The starting design is a nanobody that sits against strands and loops of a bacterial TIGR04076 family protein, using its framework as well as its three CDR loops.

Target sequence: MDIVVTVKEIRGHCPTHKVGDSFTLKAGYQLVSDIPVCMHGLAALMPFYNALCVSEPAHWGLDGKKDKSKAYIQCPDPFDCTGGGTVIFEISKQ

Starting nanobody: EVQLVESGGGLVQAGGSLRLSCVASGITDDIDTMAWYRQPPGNERDWVATIDDDRTYYADSVKGRFTVSRDNAKNTLYLQMNSLEPEDTATYYCWDTDNSIWGQGTLVTVSS

Every structure and binding effect here is inferred by computation, and none has been measured.

The binder's CDR3 Trp95 and framework Tyr37 hydrogen-bond to the backbone of target Lys8 and Ile10, respectively, and join Trp102 around target Val19. Framework Trp47 covers target Ile10, Arg11, Gly12 and Phe79, while aspartates in the CDRs pair with target Lys65 and Lys66. Each step alters the template, meaning the best design so far. Residues belong to the binder unless labelled as the target's.

The first step is p.Tyr57Trp, in CDR2: a probable wash. Either aromatic ring rests against target Arg11, and the larger one brings no evident advantage, so tyrosine stays.

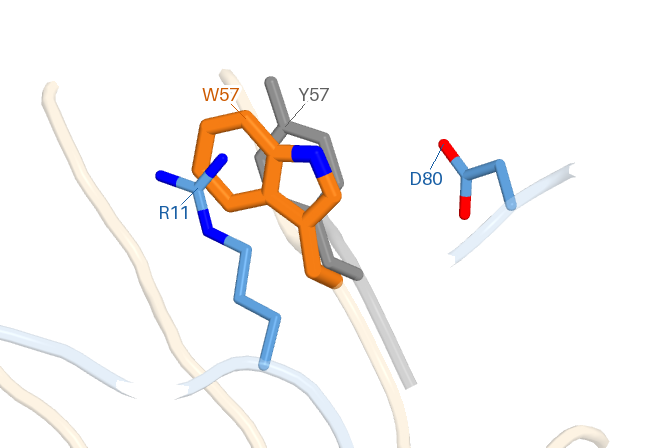
The p.Tyr57Trp swap, with the old side chain gray, the new one orange, and target Arg11 and Asp80 blue. Dashes in these pictures mark polar contacts in a single prediction; the description keeps to bonds found in a majority of the models.

The pair p.Ala59Thr/p.Thr97Glu leaves predicted binding about the same. CDR2 position 59 only grazes target Phe79 either way. In CDR3, Glu97 keeps threonine's backbone hydrogen bond to target Lys8 but brings a negative charge near target Glu9, and Asp98 loses its salt bridge to target Lys66. Neither swap is kept.

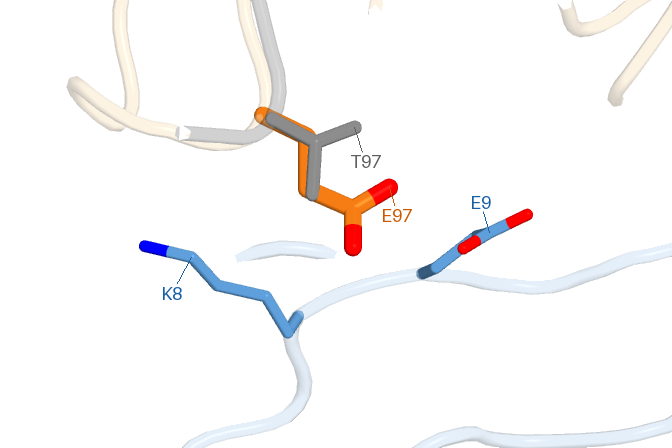
The p.Thr97Glu swap beside target Lys8 and Glu9.

Introduced into CDR3, p.Asp98Leu is a predicted setback. Aspartate lies against target Lys66 and pairs with its charge, which leucine cannot do. The variant has no reliable modelled pose, so that explanation is an inference.

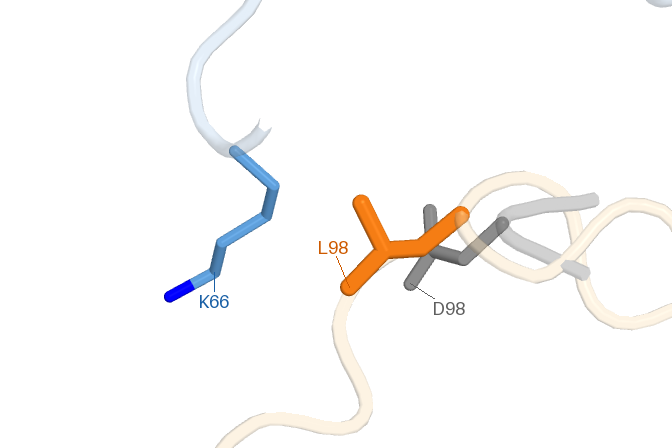
The p.Asp98Leu swap beside target Lys66.

The short version for p.Ser100Asp: likely worse binding. This CDR3 serine hydrogen-bonds to target Lys8. An acid might seem a natural partner for lysine, but the variant cannot be placed with confidence, and the contacts leave the loss unexplained.

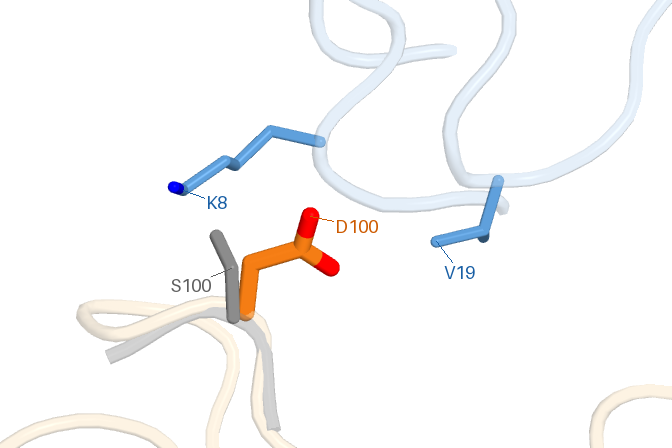
The p.Ser100Asp variant laid onto the template's pose, with target Lys8 and Val19.

Versus the template, p.Asp52Asn/p.Thr97Gly is predicted to bind better. CDR2 position 52 trades its salt bridge with target Lys65 for a hydrogen bond. Gly97 only brushes target Lys8, where threonine lay against target Lys8 and Glu9. Elsewhere, Thr33 and Thr50 settle against target Glu9 and Trp95 reaches target Gly20, while Asp32 loses its salt bridge and Ser100 its hydrogen bond. Less charge or less bulk may let the binder reseat, though neither swap can be credited alone. This becomes the template.

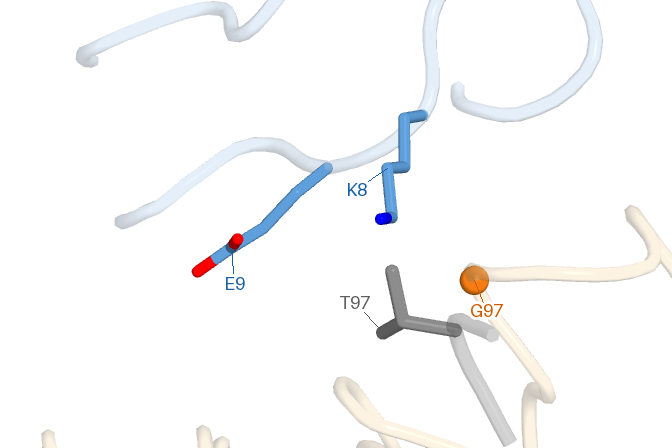
The p.Thr97Gly swap beside target Lys8 and Glu9.

Next comes p.Tyr57Trp on this new background: probably a wash. The ring still leans on target Arg11. Asp54 replaces Asp53 as a partner for target Lys65, Arg55 pairs with target Asp80, and the Ile31 backbone bonds to target Lys66, with no evident net benefit. Tyrosine stays.

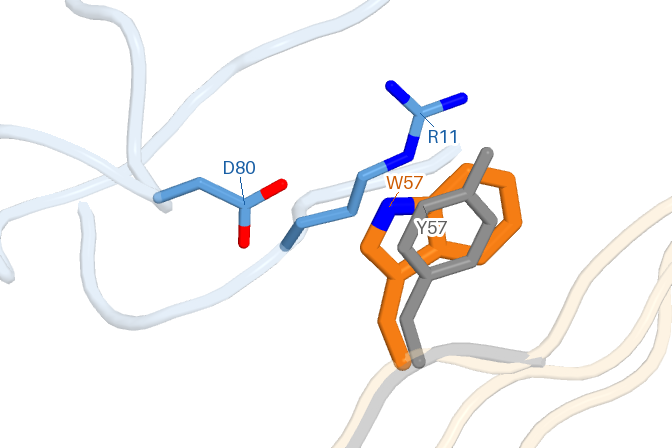
The p.Tyr57Trp swap with target Arg11 and Asp80.

In CDR1, p.Thr33Ser makes the nanobody bind better in the model. Threonine merely presses against target Glu9, whereas serine hydrogen-bonds to it, and Asn52 now does too. Removing the methyl group plausibly lets these neutral donors line up with the carboxylate. Ser33 joins the template.

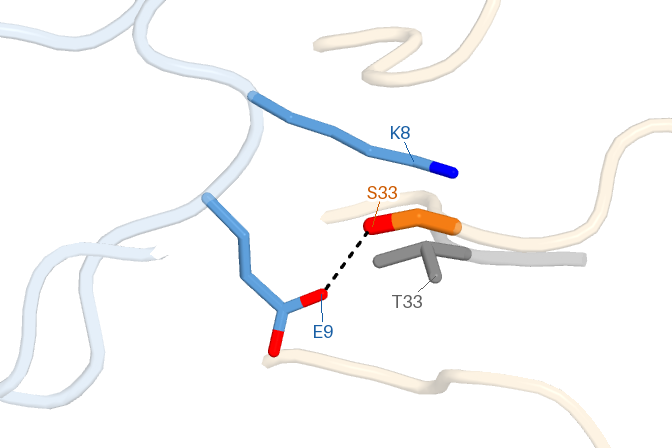
The p.Thr33Ser swap beside target Lys8 and Glu9.

Introduced together, p.Ser33Asp/p.Asn52Asp are a large predicted setback. Asp33 forms a salt bridge with target Lys8, and Asp52 with target Lys65. However, both positions give up their hydrogen bonds to target Glu9, and Asp33 puts a like charge beside it. The new salt bridges apparently cannot repay that cost.

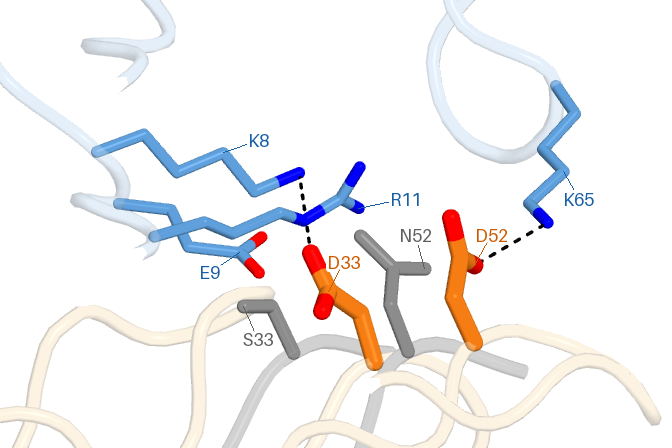
The p.Ser33Asp/p.Asn52Asp swaps among target Lys8, Glu9, Arg11 and Lys65.

In short, p.Asn52Tyr means much worse expected binding. The small amide that bonds to target Glu9 gives way to a bulky ring, and no dependable pose emerges. The site may simply lack room.

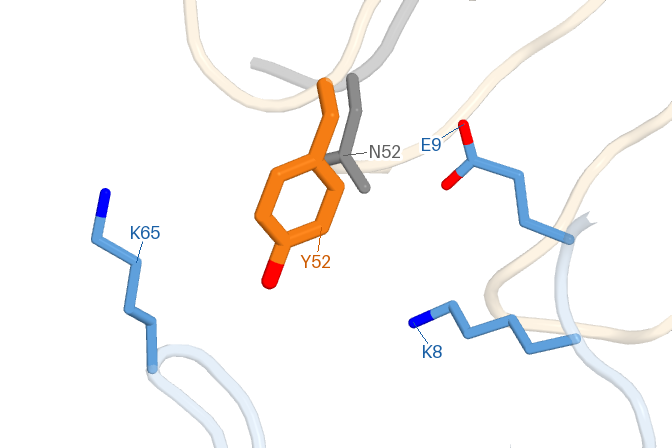
The p.Asn52Tyr swap with target Lys8, Glu9 and Lys65.

Compared with the template, p.Asp32Asn/p.Ser33Asp is computed to bind worse. CDR1 position 32 lies against target Lys66 as either acid or amide. Asp33 again pairs with target Lys8 while sitting close to target Glu9. Thr50 gains a hydrogen bond to that glutamate, but Ser33's is gone and Asn52 turns to target Lys65.

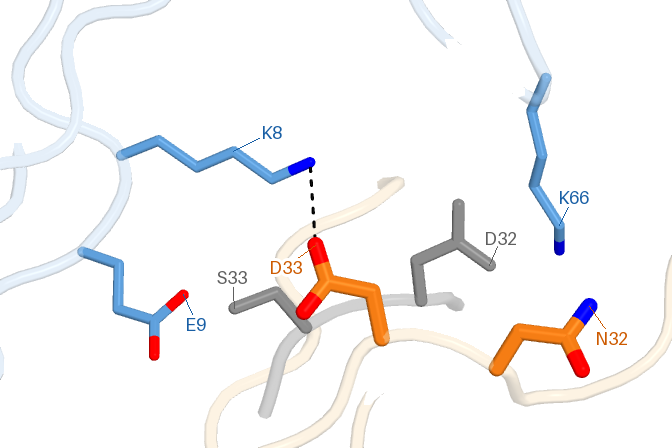
The p.Asp32Asn/p.Ser33Asp swaps near target Lys8, Glu9 and Lys66.

Now p.Ser33Asp alone: a probable impairment. This swap is enough to cost positions 33 and 52 their hydrogen bonds to target Glu9, probably through charge repulsion, despite the salt bridge to target Lys8. The loss is smaller than with p.Ser33Asp/p.Asn52Asp, suggesting that an acid at 52 adds a penalty of its own.

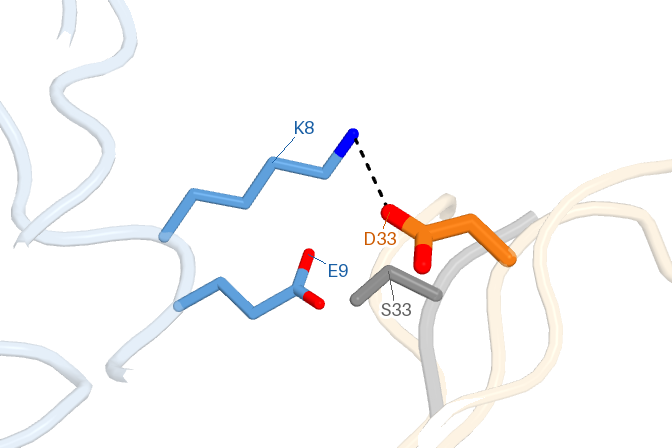
The p.Ser33Asp swap beside target Lys8 and Glu9.

In CDR3, p.Gly97Pro/p.Asp98Tyr makes predicted binding far worse. In the template, Gly97 skims target Lys8, and Asp98 now forms its salt bridge with that lysine. Proline restricts the backbone and tyrosine removes the charge. Either could matter, and the variant yields no trustworthy pose to inspect.

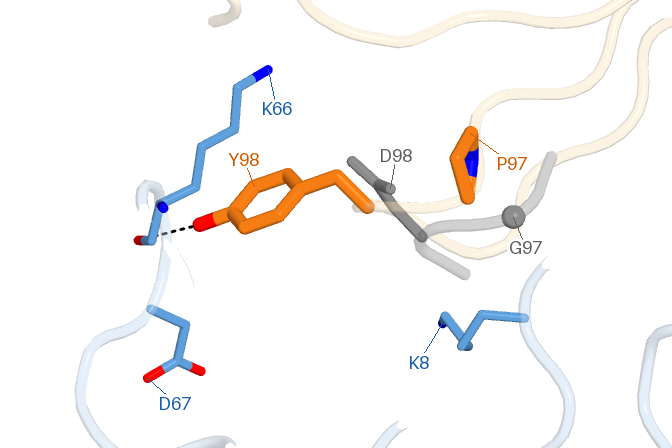
The p.Gly97Pro/p.Asp98Tyr swaps with target Lys8, Lys66 and Asp67.

Put into the template, p.Ile31Glu/p.Asn52Lys is a major setback for modelled binding. CDR1 position 31 hardly meets target Lys66 before or after. Lys52 replaces the hydrogen bond to target Glu9 with a salt bridge, while Thr50 loses contact with that glutamate. A long cation may fit poorly so near target Lys65, although a cost from Glu31 cannot be excluded.

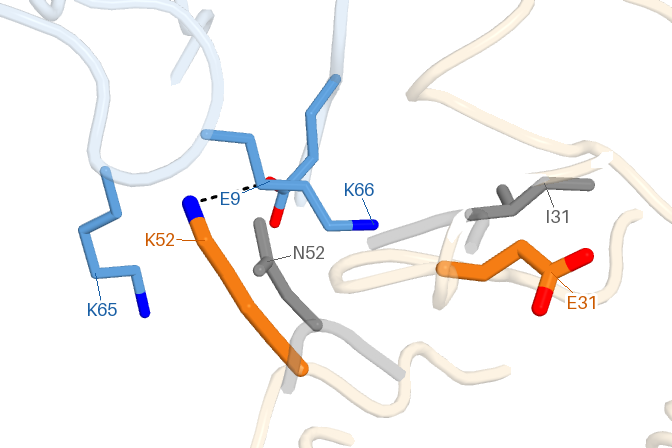
The p.Ile31Glu/p.Asn52Lys swaps near target Glu9, Lys65 and Lys66.

The short version for p.Ser33Asp/p.Asn52Arg: likely far worse binding. The small neutral partners of target Glu9 are replaced, and the binder's placement becomes uncertain. Asp33 is already unfavorable alone, and arginine's size or charge seems to compound the problem.

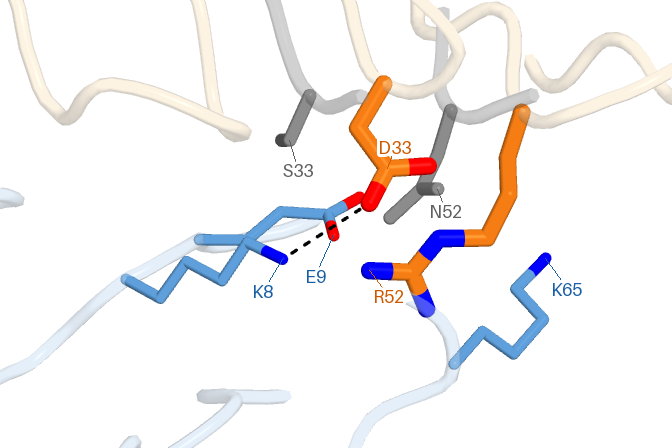
The p.Ser33Asp/p.Asn52Arg swaps with target Lys8, Glu9 and Lys65.

Versus the template, p.Trp95Gln is expected to bind far worse. This CDR3 tryptophan hydrogen-bonds to the backbone of target Lys8 and covers target Val19 and Gly20. Glutamine can also donate a hydrogen bond, so the missing broad ring is the likelier cause, though there is no firm pose to confirm it.

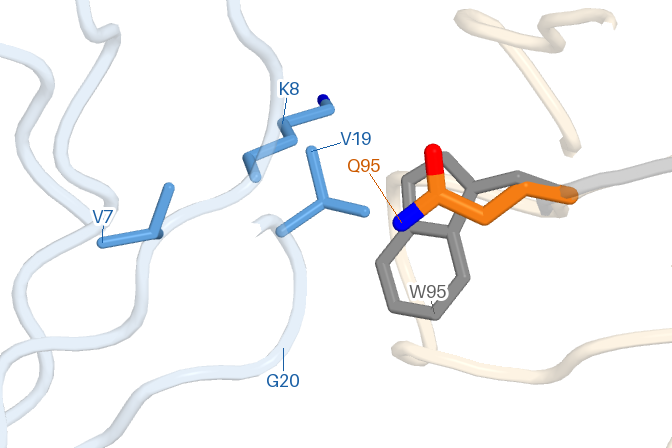
The p.Trp95Gln variant laid onto the template's pose, with target Val7, Lys8, Val19 and Gly20.

Then p.Ser33Thr/p.Asn52Asp, restoring two starting residues: a probable impairment. Thr33 touches target Glu9 without serine's hydrogen bond. Asp52 gains salt bridges to target Arg11 and Lys65, but faces target Glu9 with a like charge in place of a donor. Again, suiting that glutamate seems to matter more than adding ion pairs.

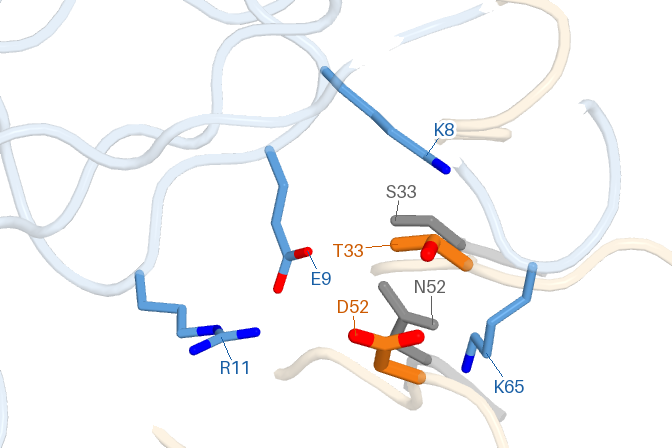
The p.Ser33Thr/p.Asn52Asp swaps among target Lys8, Glu9, Arg11 and Lys65.

The pair p.Met34Glu/p.Tyr57Trp makes predicted binding far better. Trp57 keeps tyrosine's contact with target Arg11 and extends to target Phe79. Thr50 gains a hydrogen bond to the backbone of target Ile10 and Asn52 nestles against target Glu9, while framework Glu44 loses its salt bridge to target Lys18. CDR1 position 34 makes no consistent target contact as either residue. Since Trp57 alone was neutral on earlier templates, Glu34 may act indirectly, or the ring may benefit from Ser33; the contacts cannot settle this. Both swaps enter the template.

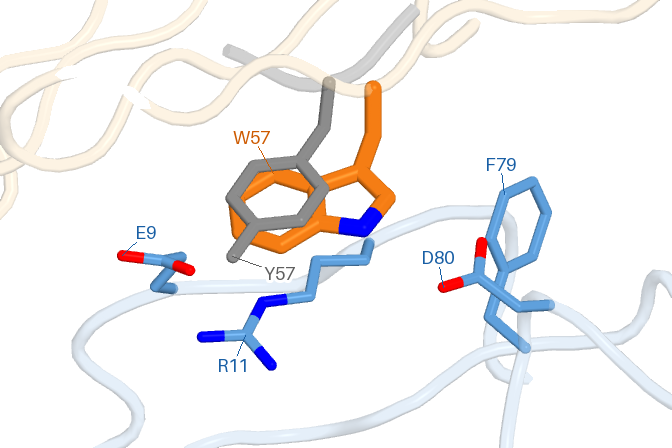
The p.Tyr57Trp swap with target Glu9, Arg11, Phe79 and Asp80.

Introduced into CDR2, p.Asn52Gln/p.Trp57Val is a large predicted setback. Glutamine lengthens the amide that fits against target Glu9, and valine is probably too small to span target Arg11 and Phe79. No convincing pose results, and the two effects cannot be separated.

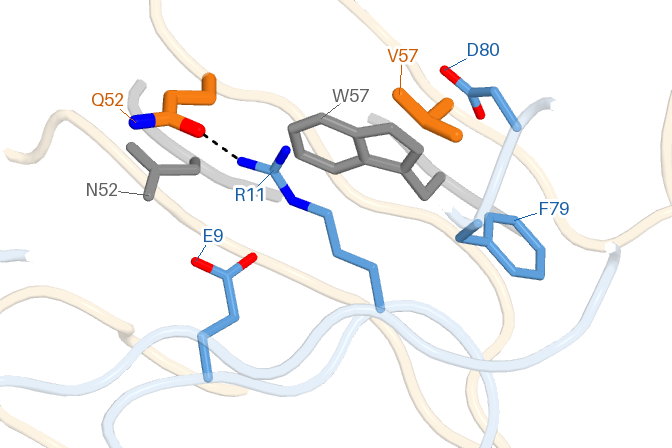
The p.Asn52Gln/p.Trp57Val swaps near target Glu9, Arg11, Phe79 and Asp80.

The best design overall carries p.Thr33Ser/p.Met34Glu/p.Asp52Asn/p.Tyr57Trp/p.Thr97Gly. It is predicted to bind far better than the starting nanobody, with a confidently modelled interface.

Final sequence: EVQLVESGGGLVQAGGSLRLSCVASGITDDIDSEAWYRQPPGNERDWVATINDDRTWYADSVKGRFTVSRDNAKNTLYLQMNSLEPEDTATYYCWDGDNSIWGQGTLVTVSS

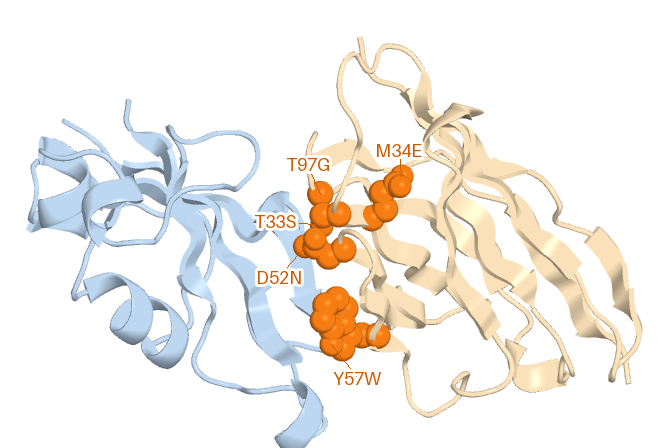
The whole final complex, with the target pale blue, the binder pale orange, and side chains that differ from the start as orange spheres.

For this target, the predictions favor small, neutral hydrogen-bond donors around target Glu9, namely Ser33 and Asn52. They also favor broad aromatic surfaces: Trp95 over target Val19 and Gly20, and Trp57 across target Arg11 and Phe79, supported by the untested framework residues Tyr37, Trp47 and Trp102. Position 98 is best left an aspartate, within reach of a target lysine. Gly97, Glu34 and Trp57 are worth keeping, though each was adopted as half of a pair.

The predictions disfavor aspartate at 33 or 100, charged or larger side chains at 52, and loss of the ring at 95 or the acid at 98. Because target Glu9 lies among basic residues, a charge that attracts one neighbor can repel another, and compact polar side chains are the preferred way to meet it.